Study Questions on a Small Helical Binder for Cytidine Deaminase

The binder covers a surface built mostly from loops, with short helical stretches and one strand at its edges. Tyrosines give it broad, greasy faces, exposed backbone offers hydrogen-bonding partners, and a few charged residues sit around the rim. The target is cytidine deaminase, the enzyme that converts cytidine to uridine. The binder is a single small chain of helices.

Target sequence: MGQEVPDDKTVQKLVHLSQEVRANAYCPYSQVQVGAALLCEDGTIYTGCNVENASYGLTICAERTAIVKAVSEGRRYFKAMAVASNMKDFTMPCGNCRQFILEFGPDIVVYAVGNSGQVLAKRVDELLPFAFTGSDLPAK
Starting binder sequence: GNKMKDRLIFVLVIAIAEMDGDFSYDFIKFGQKLLREVFVEGKDFSLDEFMEELKEFDEDGYKKAKELVDEFKKFDEDELKRLFYDLQ

Folding the sequences together gives this model.
Amino acid sequence: MGQEVPDDKTVQKLVHLSQEVRANAYCPYSQVQVGAALLCEDGTIYTGCNVENASYGLTICAERTAIVKAVSEGRRYFKAMAVASNMKDFTMPCGNCRQFILEFGPDIVVYAVGNSGQVLAKRVDELLPFAFTGSDLPAK
Amino acid sequence: GNKMKDRLIFVLVIAIAEMDGDFSYDFIKFGQKLLREVFVEGKDFSLDEFMEELKEFDEDGYKKAKELVDEFKKFDEDELKRLFYDLQ
Repeated sequence: MGQEVPDDKTVQKLVHLSQEVRANAYCPYSQVQVGAALLCEDGTIYTGCNVENASYGLTICAERTAIVKAVSEGRRYFKAMAVASNMKDFTMPCGNCRQFILEFGPDIVVYAVGNSGQVLAKRVDELLPFAFTGSDLPAK
Repeated sequence: GNKMKDRLIFVLVIAIAEMDGDFSYDFIKFGQKLLREVFVEGKDFSLDEFMEELKEFDEDGYKKAKELVDEFKKFDEDELKRLFYDLQ
């Protein structure tokens, strides 16, 4: 059975939580605050915010923070994620986060939340048409 | 000039340098130390002073870093924030 899109009430909850959690971001270097709210298949929601590092490659984005919390608590089936930031023009997750989300399913819906509350919805596979997946690895 | 733009350039230079195999480990760690001193510990730096510290530490690394600075100066603040976000 394919993934169903969350109803409007659930989407608005994800949007709200993503906007609220971004205030907790640790972003002294960029001052770009990002929040994410991840909806699991069983209805559970995990939130995350970005945590920057001076060794910037160690930075973990809001999307990955939410996902690693969920997986650490035993949940690996995700329906949707809302992502919000304080950036003027930002709408969608970065390439690294798109690839990280894609690992858990190509049909996960991402709700990019604009700074004025506008929402753009896309499946993660629509964001990363050249994405590398585990199925691309040769069998041993 | 623009303190936010310069702030983003400070961090992008060291972040990209860390991803690039042509920079030494010691140069990268020195740059990261300077970043923490300025952005977390509140030491007062300008972009010019930041670059001079890098130059005094390792002139060859500085020359490579300056090329990155010159490239990033072509971007406006919103474009730099997008690049910065894309590195996460």

Every structure and outcome here is a computer prediction; none has been measured in an assay.

In the starting design, binder helix 1 runs along the target's P28 to Q31 and reaches Y56 and S55. Helix 2 covers the target's Y29 and A54. Helix 5 carries Y85 into a pocket lined by the target's V34, M87, P93 and C94. Each candidate below is compared with the best design so far.

1. Q: The candidate is F39W/Y85D/L87M. Binder F39 on helix 2 lies against the target's Y29. On helix 5, Y85 fills the V34, M87, P93 and C94 pocket and hydrogen-bonds to E63, while L87 touches Y56. How does it fare?
A: It is predicted to bind far worse, and the starting design stays. The model finds no reliable placement, so no new contacts can be read. Y85D may contribute, since it swaps an aromatic ring for a negative charge near the target's acidic E63, but the three substitutions are not separated.

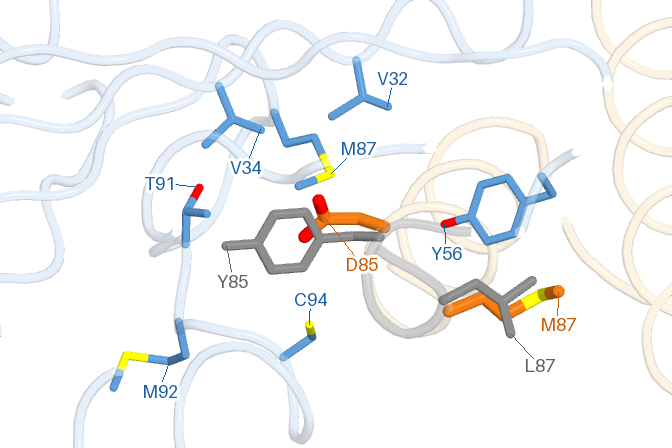
Close-up of Y85D and L87M, old side chains gray and new ones orange, with target residues including V34, Y56, M87 and C94 in blue. Throughout, dashed lines are the polar contacts of just the one model drawn; the text counts only contacts that most of the models share.

2. Q: Next comes E18T/F39Y/D78K. Binder E18 on helix 1 hydrogen-bonds to the target's S55, F39 lies against Y29, and D78 on helix 5 sits near D89, a residue of like charge. What does the trio do?
A: Computed binding goes down by a large margin, and the starting design is kept. Again no dependable pose emerges. D78K removes a like-charge pairing on paper, yet the candidate still fails, and the contacts cannot say which substitution is responsible.

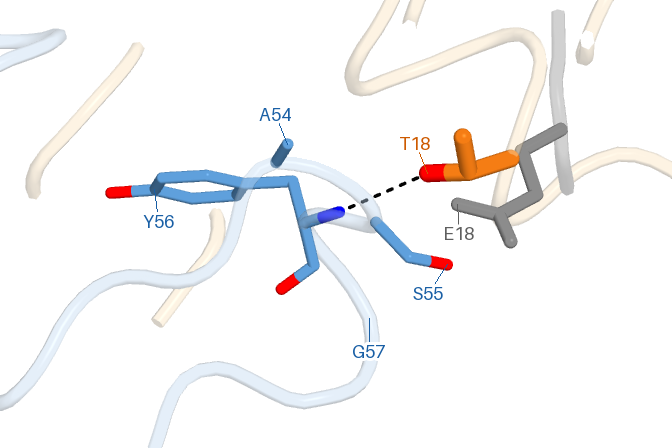
Close-up of E18T beside the target's A54, S55, Y56 and G57.

3. Q: Consider L8K/Q32Y/F84Y. Binder L8 on helix 1 touches the target's S30, Q32 on helix 2 covers A54 and S55, and F84 on helix 5 rests between S30 and Y56. Is this better or worse?
A: The predicted effect is strongly negative, so the starting design remains the reference. The binder is not placed reliably. L8K trades a greasy side chain for a charged one, which may suit this spot poorly, though the other two substitutions could matter as much.

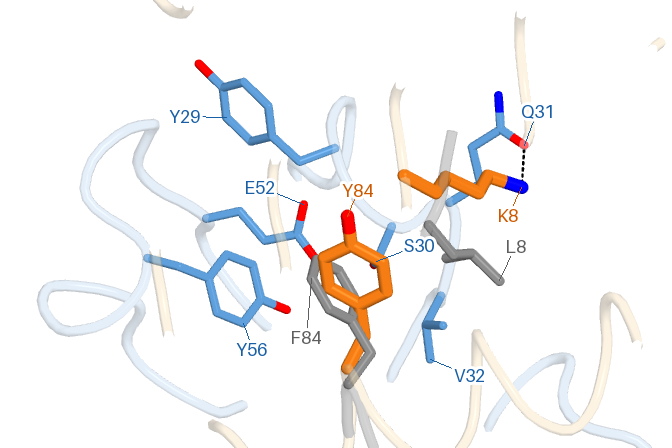
Close-up of F84Y and L8K with target residues including S30, Q31, E52 and Y56.

4. Q: Now try G1S/V11T/F84L. Binder G1 has no steady target contact, V11 on helix 1 lies against the target's Y29, and F84 touches S30 and Y56. What changes?
A: The candidate scores above the starting design and becomes the best design so far. T11 keeps its contact with Y29 and adds a hydrogen bond to that residue's backbone. L84 still covers S30 and Y56, and its own backbone now hydrogen-bonds to Y56. Q88 loses some contacts. A plausible reason is that threonine adds a polar link without giving up packing.

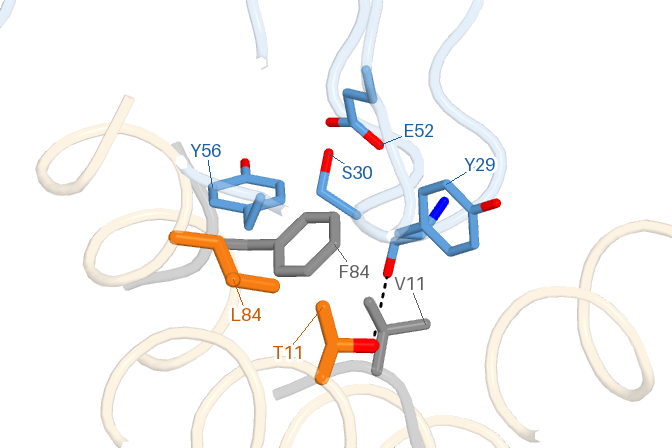
Close-up of F84L and V11T with the target's Y29, S30, E52 and Y56.

5. Q: The candidate is R36A/F75Y/L84F. Binder R36 on helix 2 only grazes the target's Y26, Y29 and A54, F75 lies against P138, and L84 covers S30 and Y56 with a backbone hydrogen bond to Y56. Does predicted affinity rise?
A: No, it decreases sharply, and the best design so far is unchanged. A36 and Y75 make no steady contact. F84 reaches Y29 as well as S30 and Y56, but T11 loses its hydrogen bond, Q32 leaves A54 and L35 leaves Y29. The bulkier ring may disturb its neighbors, though this is not isolated.

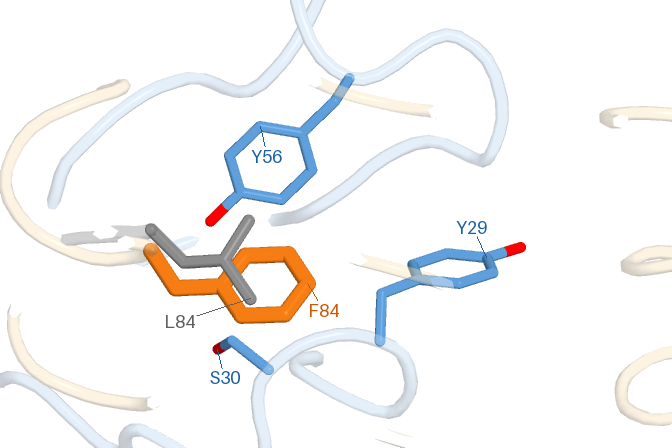
Close-up of L84F with the target's Y29, S30 and Y56.

6. Q: What follows from L35F/E71D/L84V? Binder L35 on helix 2 rests on the target's Y29, E71 on helix 4 touches P138, and L84 covers S30 and Y56 with its backbone hydrogen bond.
A: It is predicted to bind worse and is set aside. F35 gains A54, D71 has only slight contact with P138 and A139, and V84 keeps S30 and Y56 but not the backbone hydrogen bond. R7 and K81 gain contacts, while T11 and Q88 lose some. Perhaps those losses outweigh the gains.

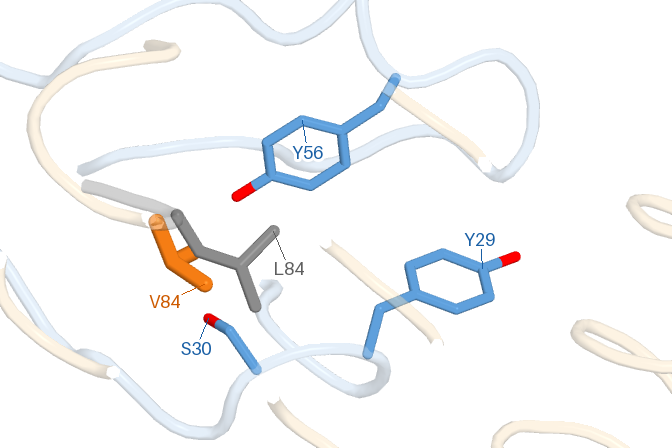
Close-up of L84V with the target's Y29, S30 and Y56.

7. Q: Take F72A/D78N/L84Y. Binder F72 on helix 4 lies against the target's P138, D78 forms a salt bridge with K88, and L84 covers S30 and Y56. Which way does the prediction move?
A: Hardly at all; the candidate ranks level, and the best design so far stays. A72 and N78 keep only faint contacts, with L137 and K88. Y84 holds everything L84 had. E18 and M19 gain Y56, while Y85 loses M92 and Q88 loses T59 and C61, so gains and losses may roughly cancel.

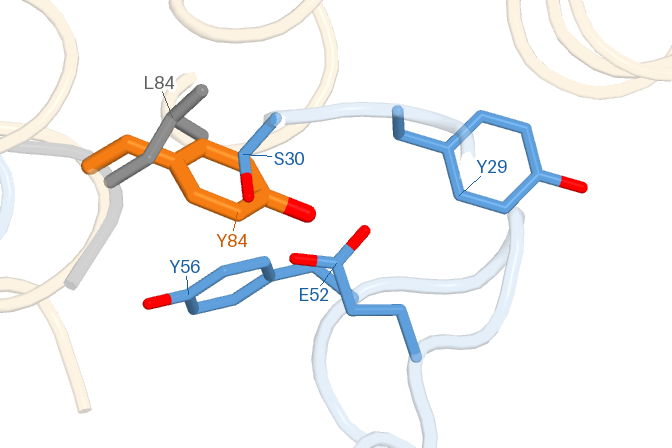
Close-up of L84Y with the target's Y29, S30, E52 and Y56.

8. Q: The next candidate is F30E/L35M/D78E. Binder F30 on helix 2 has no steady target contact, L35 rests on the target's Y29, and D78 pairs with K88. How does it compare?
A: Computed binding goes up, and this becomes the best design so far. E30 still touches nothing on the target. M35 covers A54 as well as Y29. E78 contacts M87 and K88 and hydrogen-bonds to the backbone of K88. The longer side chains at 35 and 78 may simply reach more of the surface, but their shares are unknown.

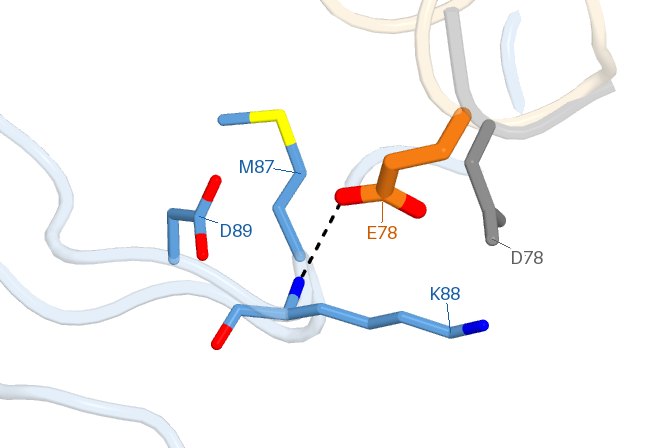
Close-up of D78E with the target's M87, K88 and D89.

9. Q: What does L8M/T11L/Y85H do? Binder L8 touches the target's S30 and T11 lightly meets Y29 and Y56. Y85 contacts V34, M87, T91, M92 and C94, with hydrogen bonds to E63 and the backbone of M92.
A: Predicted affinity decreases greatly, and the previous best is retained. M8 has no steady contact, while L11 covers Y29 and Y56 more fully. H85 keeps only the hydrogen bond to the backbone of M92. Losing most of the tyrosine's packing is a likely contributor, although L8M loses contact too.

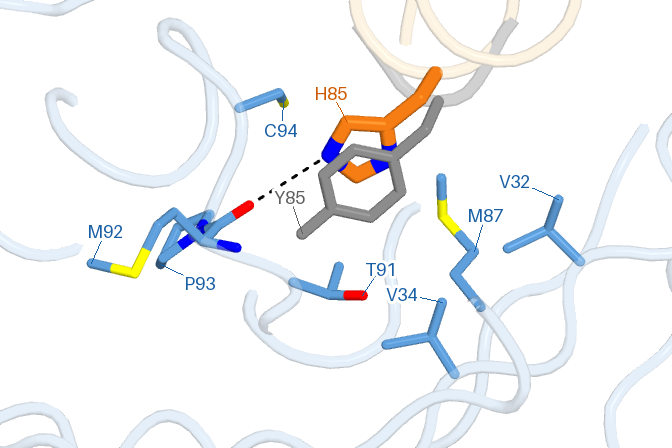
Close-up of Y85H with target residues including V34, M87, M92 and C94.

10. Q: Now N2Q/G61N/D86Y. Binder N2 and G61 have no steady target contact, while D86 on helix 5 lies against the target's F132. Does the surface respond?
A: The prediction is essentially flat, and the best design so far is kept. Q2 and N61 remain without contacts, and Y86 leaves F132 for a faint touch on C94. These positions seem to sit outside the part of the interface that matters most.

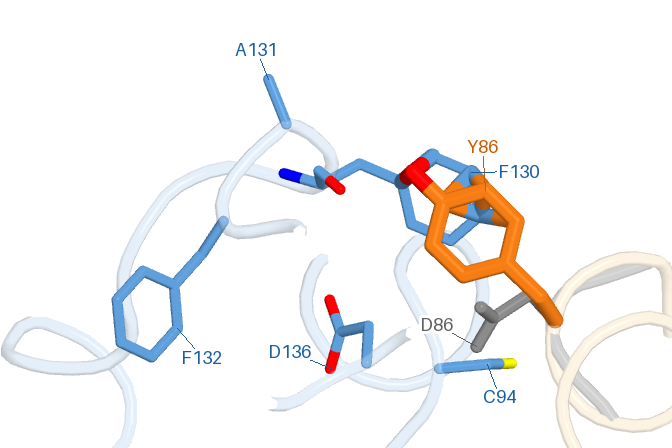
Close-up of D86Y with the target's C94, F130, A131, F132 and D136.

11. Q: Consider I16K/F50M/F75L. Binder I16 on helix 1 lies against the target's L137, F50 on helix 3 has no steady contact, and F75 touches K140. What is the result?
A: The candidate scores above its predecessor and is carried forward as the best design so far. Yet none of the three new residues makes a steady target contact. R7 gains Y29, while F39 loses P28, L84 loses its backbone hydrogen bond and Y85 loses E63. The contacts do not explain the improvement.

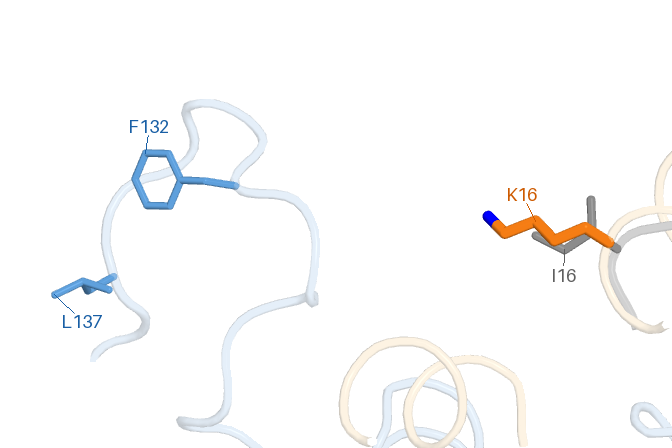
Close-up of I16K with the target's F132 and L137.

12. Q: The candidate is M4V/F39L/Y85F. Binder M4 on helix 1 touches the target's Q31 and F39 rests on Y29. Y85 packs among V34, M87, T91 and C94 and hydrogen-bonds to the backbone of M92. What happens without that hydroxyl?
A: It is predicted to bind worse, so the best design so far stands. V4 has little hold on Q31, and L39 keeps Y29. F85 keeps the pocket and adds M92, but the hydrogen bond is gone. R7 and T11 also lose their hydrogen bonds, while L84 and Q88 gain contacts with Y56. Lost polar links are a reasonable suspect.

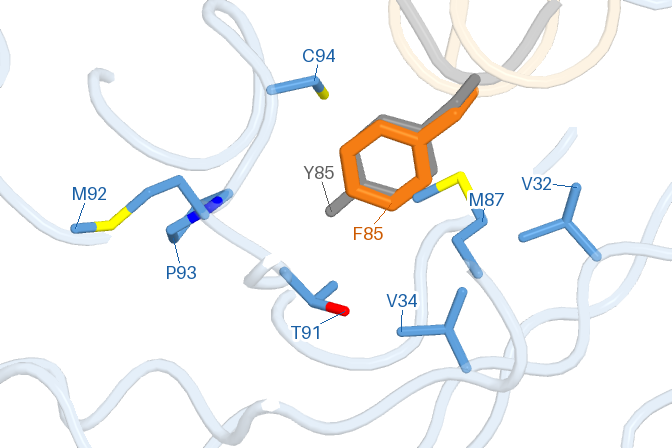
Close-up of Y85F with target residues including V34, M87, M92 and C94.

13. Q: Try E18W/L84Y/Q88G. Binder E18 hydrogen-bonds to the target's S55 and L84 covers S30 and Y56. Q88, at the chain's end, touches T59 and C61 and hydrogen-bonds to N96 through its backbone. What is the effect?
A: The predicted effect is strongly negative, and the candidate is dropped. W18 leaves S55 for G57. Y84 keeps its old contacts and adds E52. G88 has backbone hydrogen bonds to Y56, G95 and N96 but no side chain to cover T59 and C61. Losing the acidic E18 and its polar link to S55 may contribute.

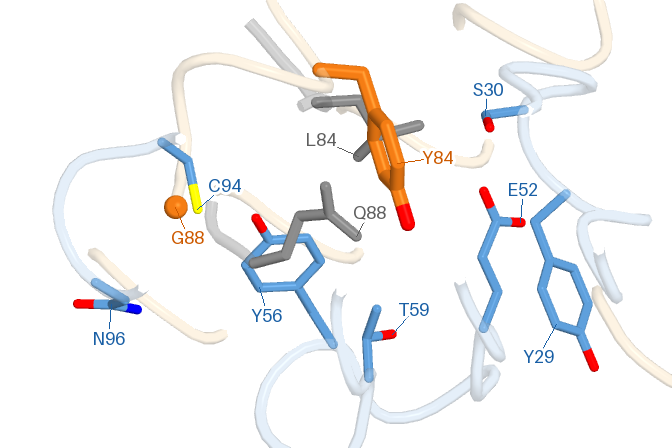
Close-up of Q88G and L84Y with target residues including S30, E52, Y56 and N96.

14. Q: What of R7G/A15S/L84E? Binder R7 hydrogen-bonds to the backbone of the target's P28 and touches Y29, A15 lies against Y56, and L84 covers S30 and Y56.
A: Computed binding falls far below the best design so far, which is kept. G7 and S15 retain only weak contacts. E84 holds S30, loses Y56 and sits near E52, another negative charge. E18 and R82 gain hydrogen bonds, but T11 loses its own. Charge repulsion at 84 probably hurts, alongside the loss of the arginine side chain.

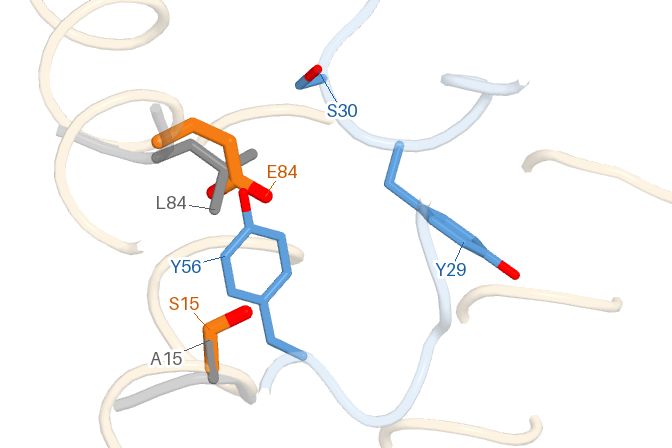
Close-up of L84E and A15S with the target's Y29, S30 and Y56.

15. Q: Next is R36Y/R82L/L84V. Binder R36 touches the target's A54, R82 on helix 5 lies against M87, and L84 covers S30 and Y56. Up, down or level?
A: Level, so nothing is carried forward. Y36 shifts to light contact with Y26 and Y29, L82 keeps M87, and V84 keeps S30 and Y56. R7 and Y85 gain contacts, while Q88 loses its backbone hydrogen bond to N96. Keeping nonpolar contact at 82 and 84 may be why little changes.

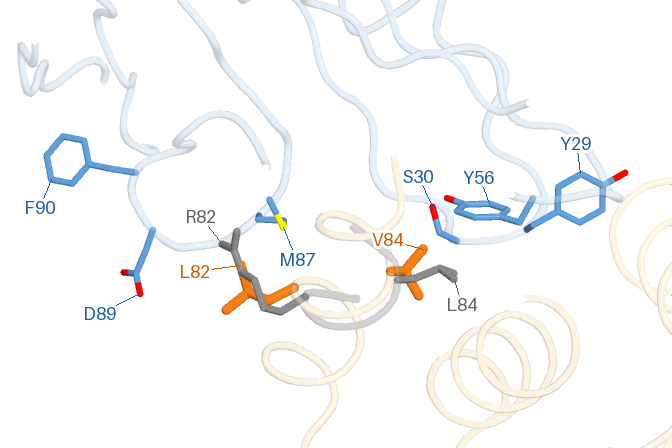
Close-up of L84V and R82L with target residues including S30, Y56, M87 and D89.

16. Q: The candidate is Q32R/R82E/Q88R. Binder Q32 covers the target's A54 and S55, R82 touches M87, and Q88 contacts T59 and C61 with a backbone hydrogen bond to N96. How does the added and reversed charge do?
A: It scores below the best design so far and is set aside. R32 keeps both contacts. R88 keeps C61 and the backbone hydrogen bond but loses T59. E82 gives up M87 and sits near D89, so repulsion between like charges is a likely part of the cost.

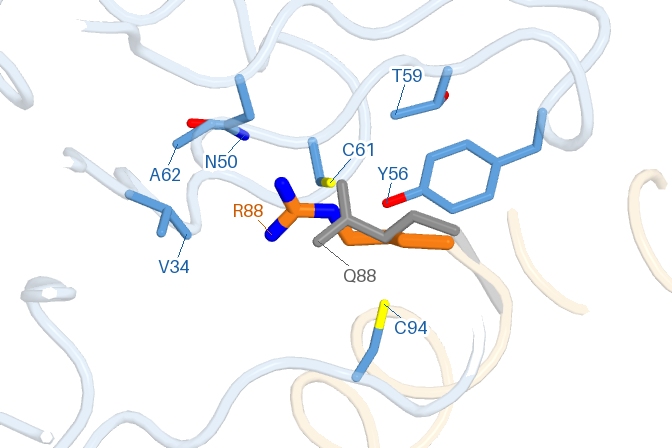
Close-up of Q88R with target residues including N50, Y56, T59 and C61.

17. Q: Now A15Y/E78I/R82K. Binder A15 lies against the target's Y56, E78 hydrogen-bonds to the backbone of K88 and touches its side chain, and R82 contacts M87. What does the larger residue at 15 bring?
A: Predicted affinity decreases, and the earlier design is retained. Y15 keeps Y56 and hydrogen-bonds to the backbone of N53. I78 has only a slight touch on K88, and K82 has no steady contact. T11 loses its hydrogen bond, and both T11 and L84 leave Y56. The bulk at 15 may displace these neighbors.

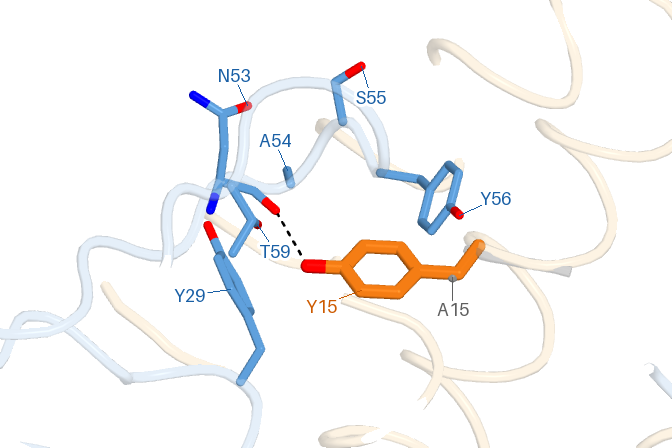
Close-up of A15Y with target residues including Y29, N53, S55 and Y56.

18. Q: Consider R7Q/R36H/E78K. Binder R7 hydrogen-bonds to the backbone of the target's P28 and touches Y29, R36 contacts A54, and E78 engages K88. Does changing three charged residues matter?
A: The outcome is about even, and the best design so far is unchanged. Q7 hydrogen-bonds to the backbones of P28 and Y29, H36 lightly meets Y26 and Y29, and K78 forms a salt bridge with D89. T11 loses its hydrogen bond. New polar links may offset the lost ones.

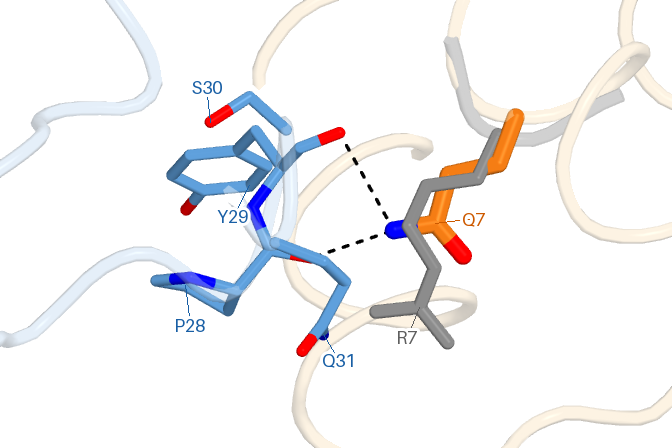
Close-up of R7Q with the target's P28, Y29, S30 and Q31.

The overall best is the candidate that introduced I16K/F50M/F75L, which also carries G1S/V11T/F84L and F30E/L35M/D78E. It is predicted to bind far better than the starting design.

Final binder sequence: SNKMKDRLIFTLVIAKAEMDGDFSYDFIKEGQKLMREVFVEGKDFSLDEMMEELKEFDEDGYKKAKELVDEFKKLDEEELKRLLYDLQ

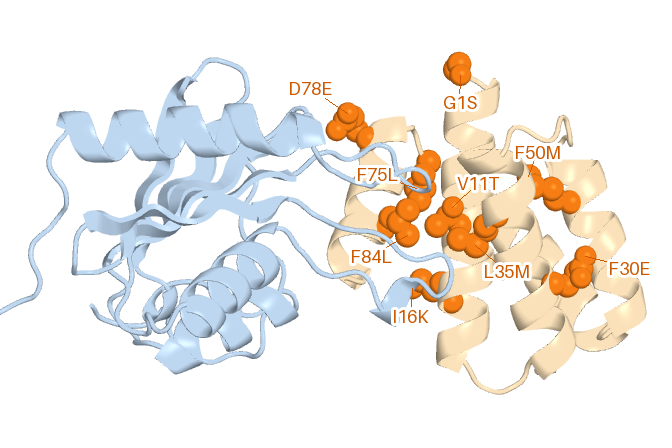
The whole final complex, target pale blue and binder pale orange, with side chains that differ from the start shown as orange spheres.

What does this target want from a binder? The predictions favor a tyrosine at binder position 85, where ring and hydroxyl together serve the pocket around the target's V34, M87 and C94. Aspartate, histidine and phenylalanine there all appear in candidates that score lower, though never alone. Facing the target's S30 and Y56, position 84 favors a nonpolar side chain. Leucine belongs to the best design, valine and tyrosine have mixed records, and glutamate, near the target's E52, is best avoided.

Along helix 1, the predictions favor leucine at 8, threonine at 11, a small alanine at 15 and glutamate at 18. Position 7 wants a side chain that can hydrogen-bond to the backbone near P28: glutamine holds level in its candidate, while glycine appears in a much weaker one. On helix 2, methionine at 35 and phenylalanine at 39 cover the target's Y29, and glutamine at 32 covers A54 and S55. Position 36 looks more tolerant.

At the rim, glutamate at 78 suits K88, although lysine can pair with D89 instead. Position 82 favors arginine or leucine against M87 over an acidic residue near D89. Because substitutions always came in groups, these are preferences to test one at a time.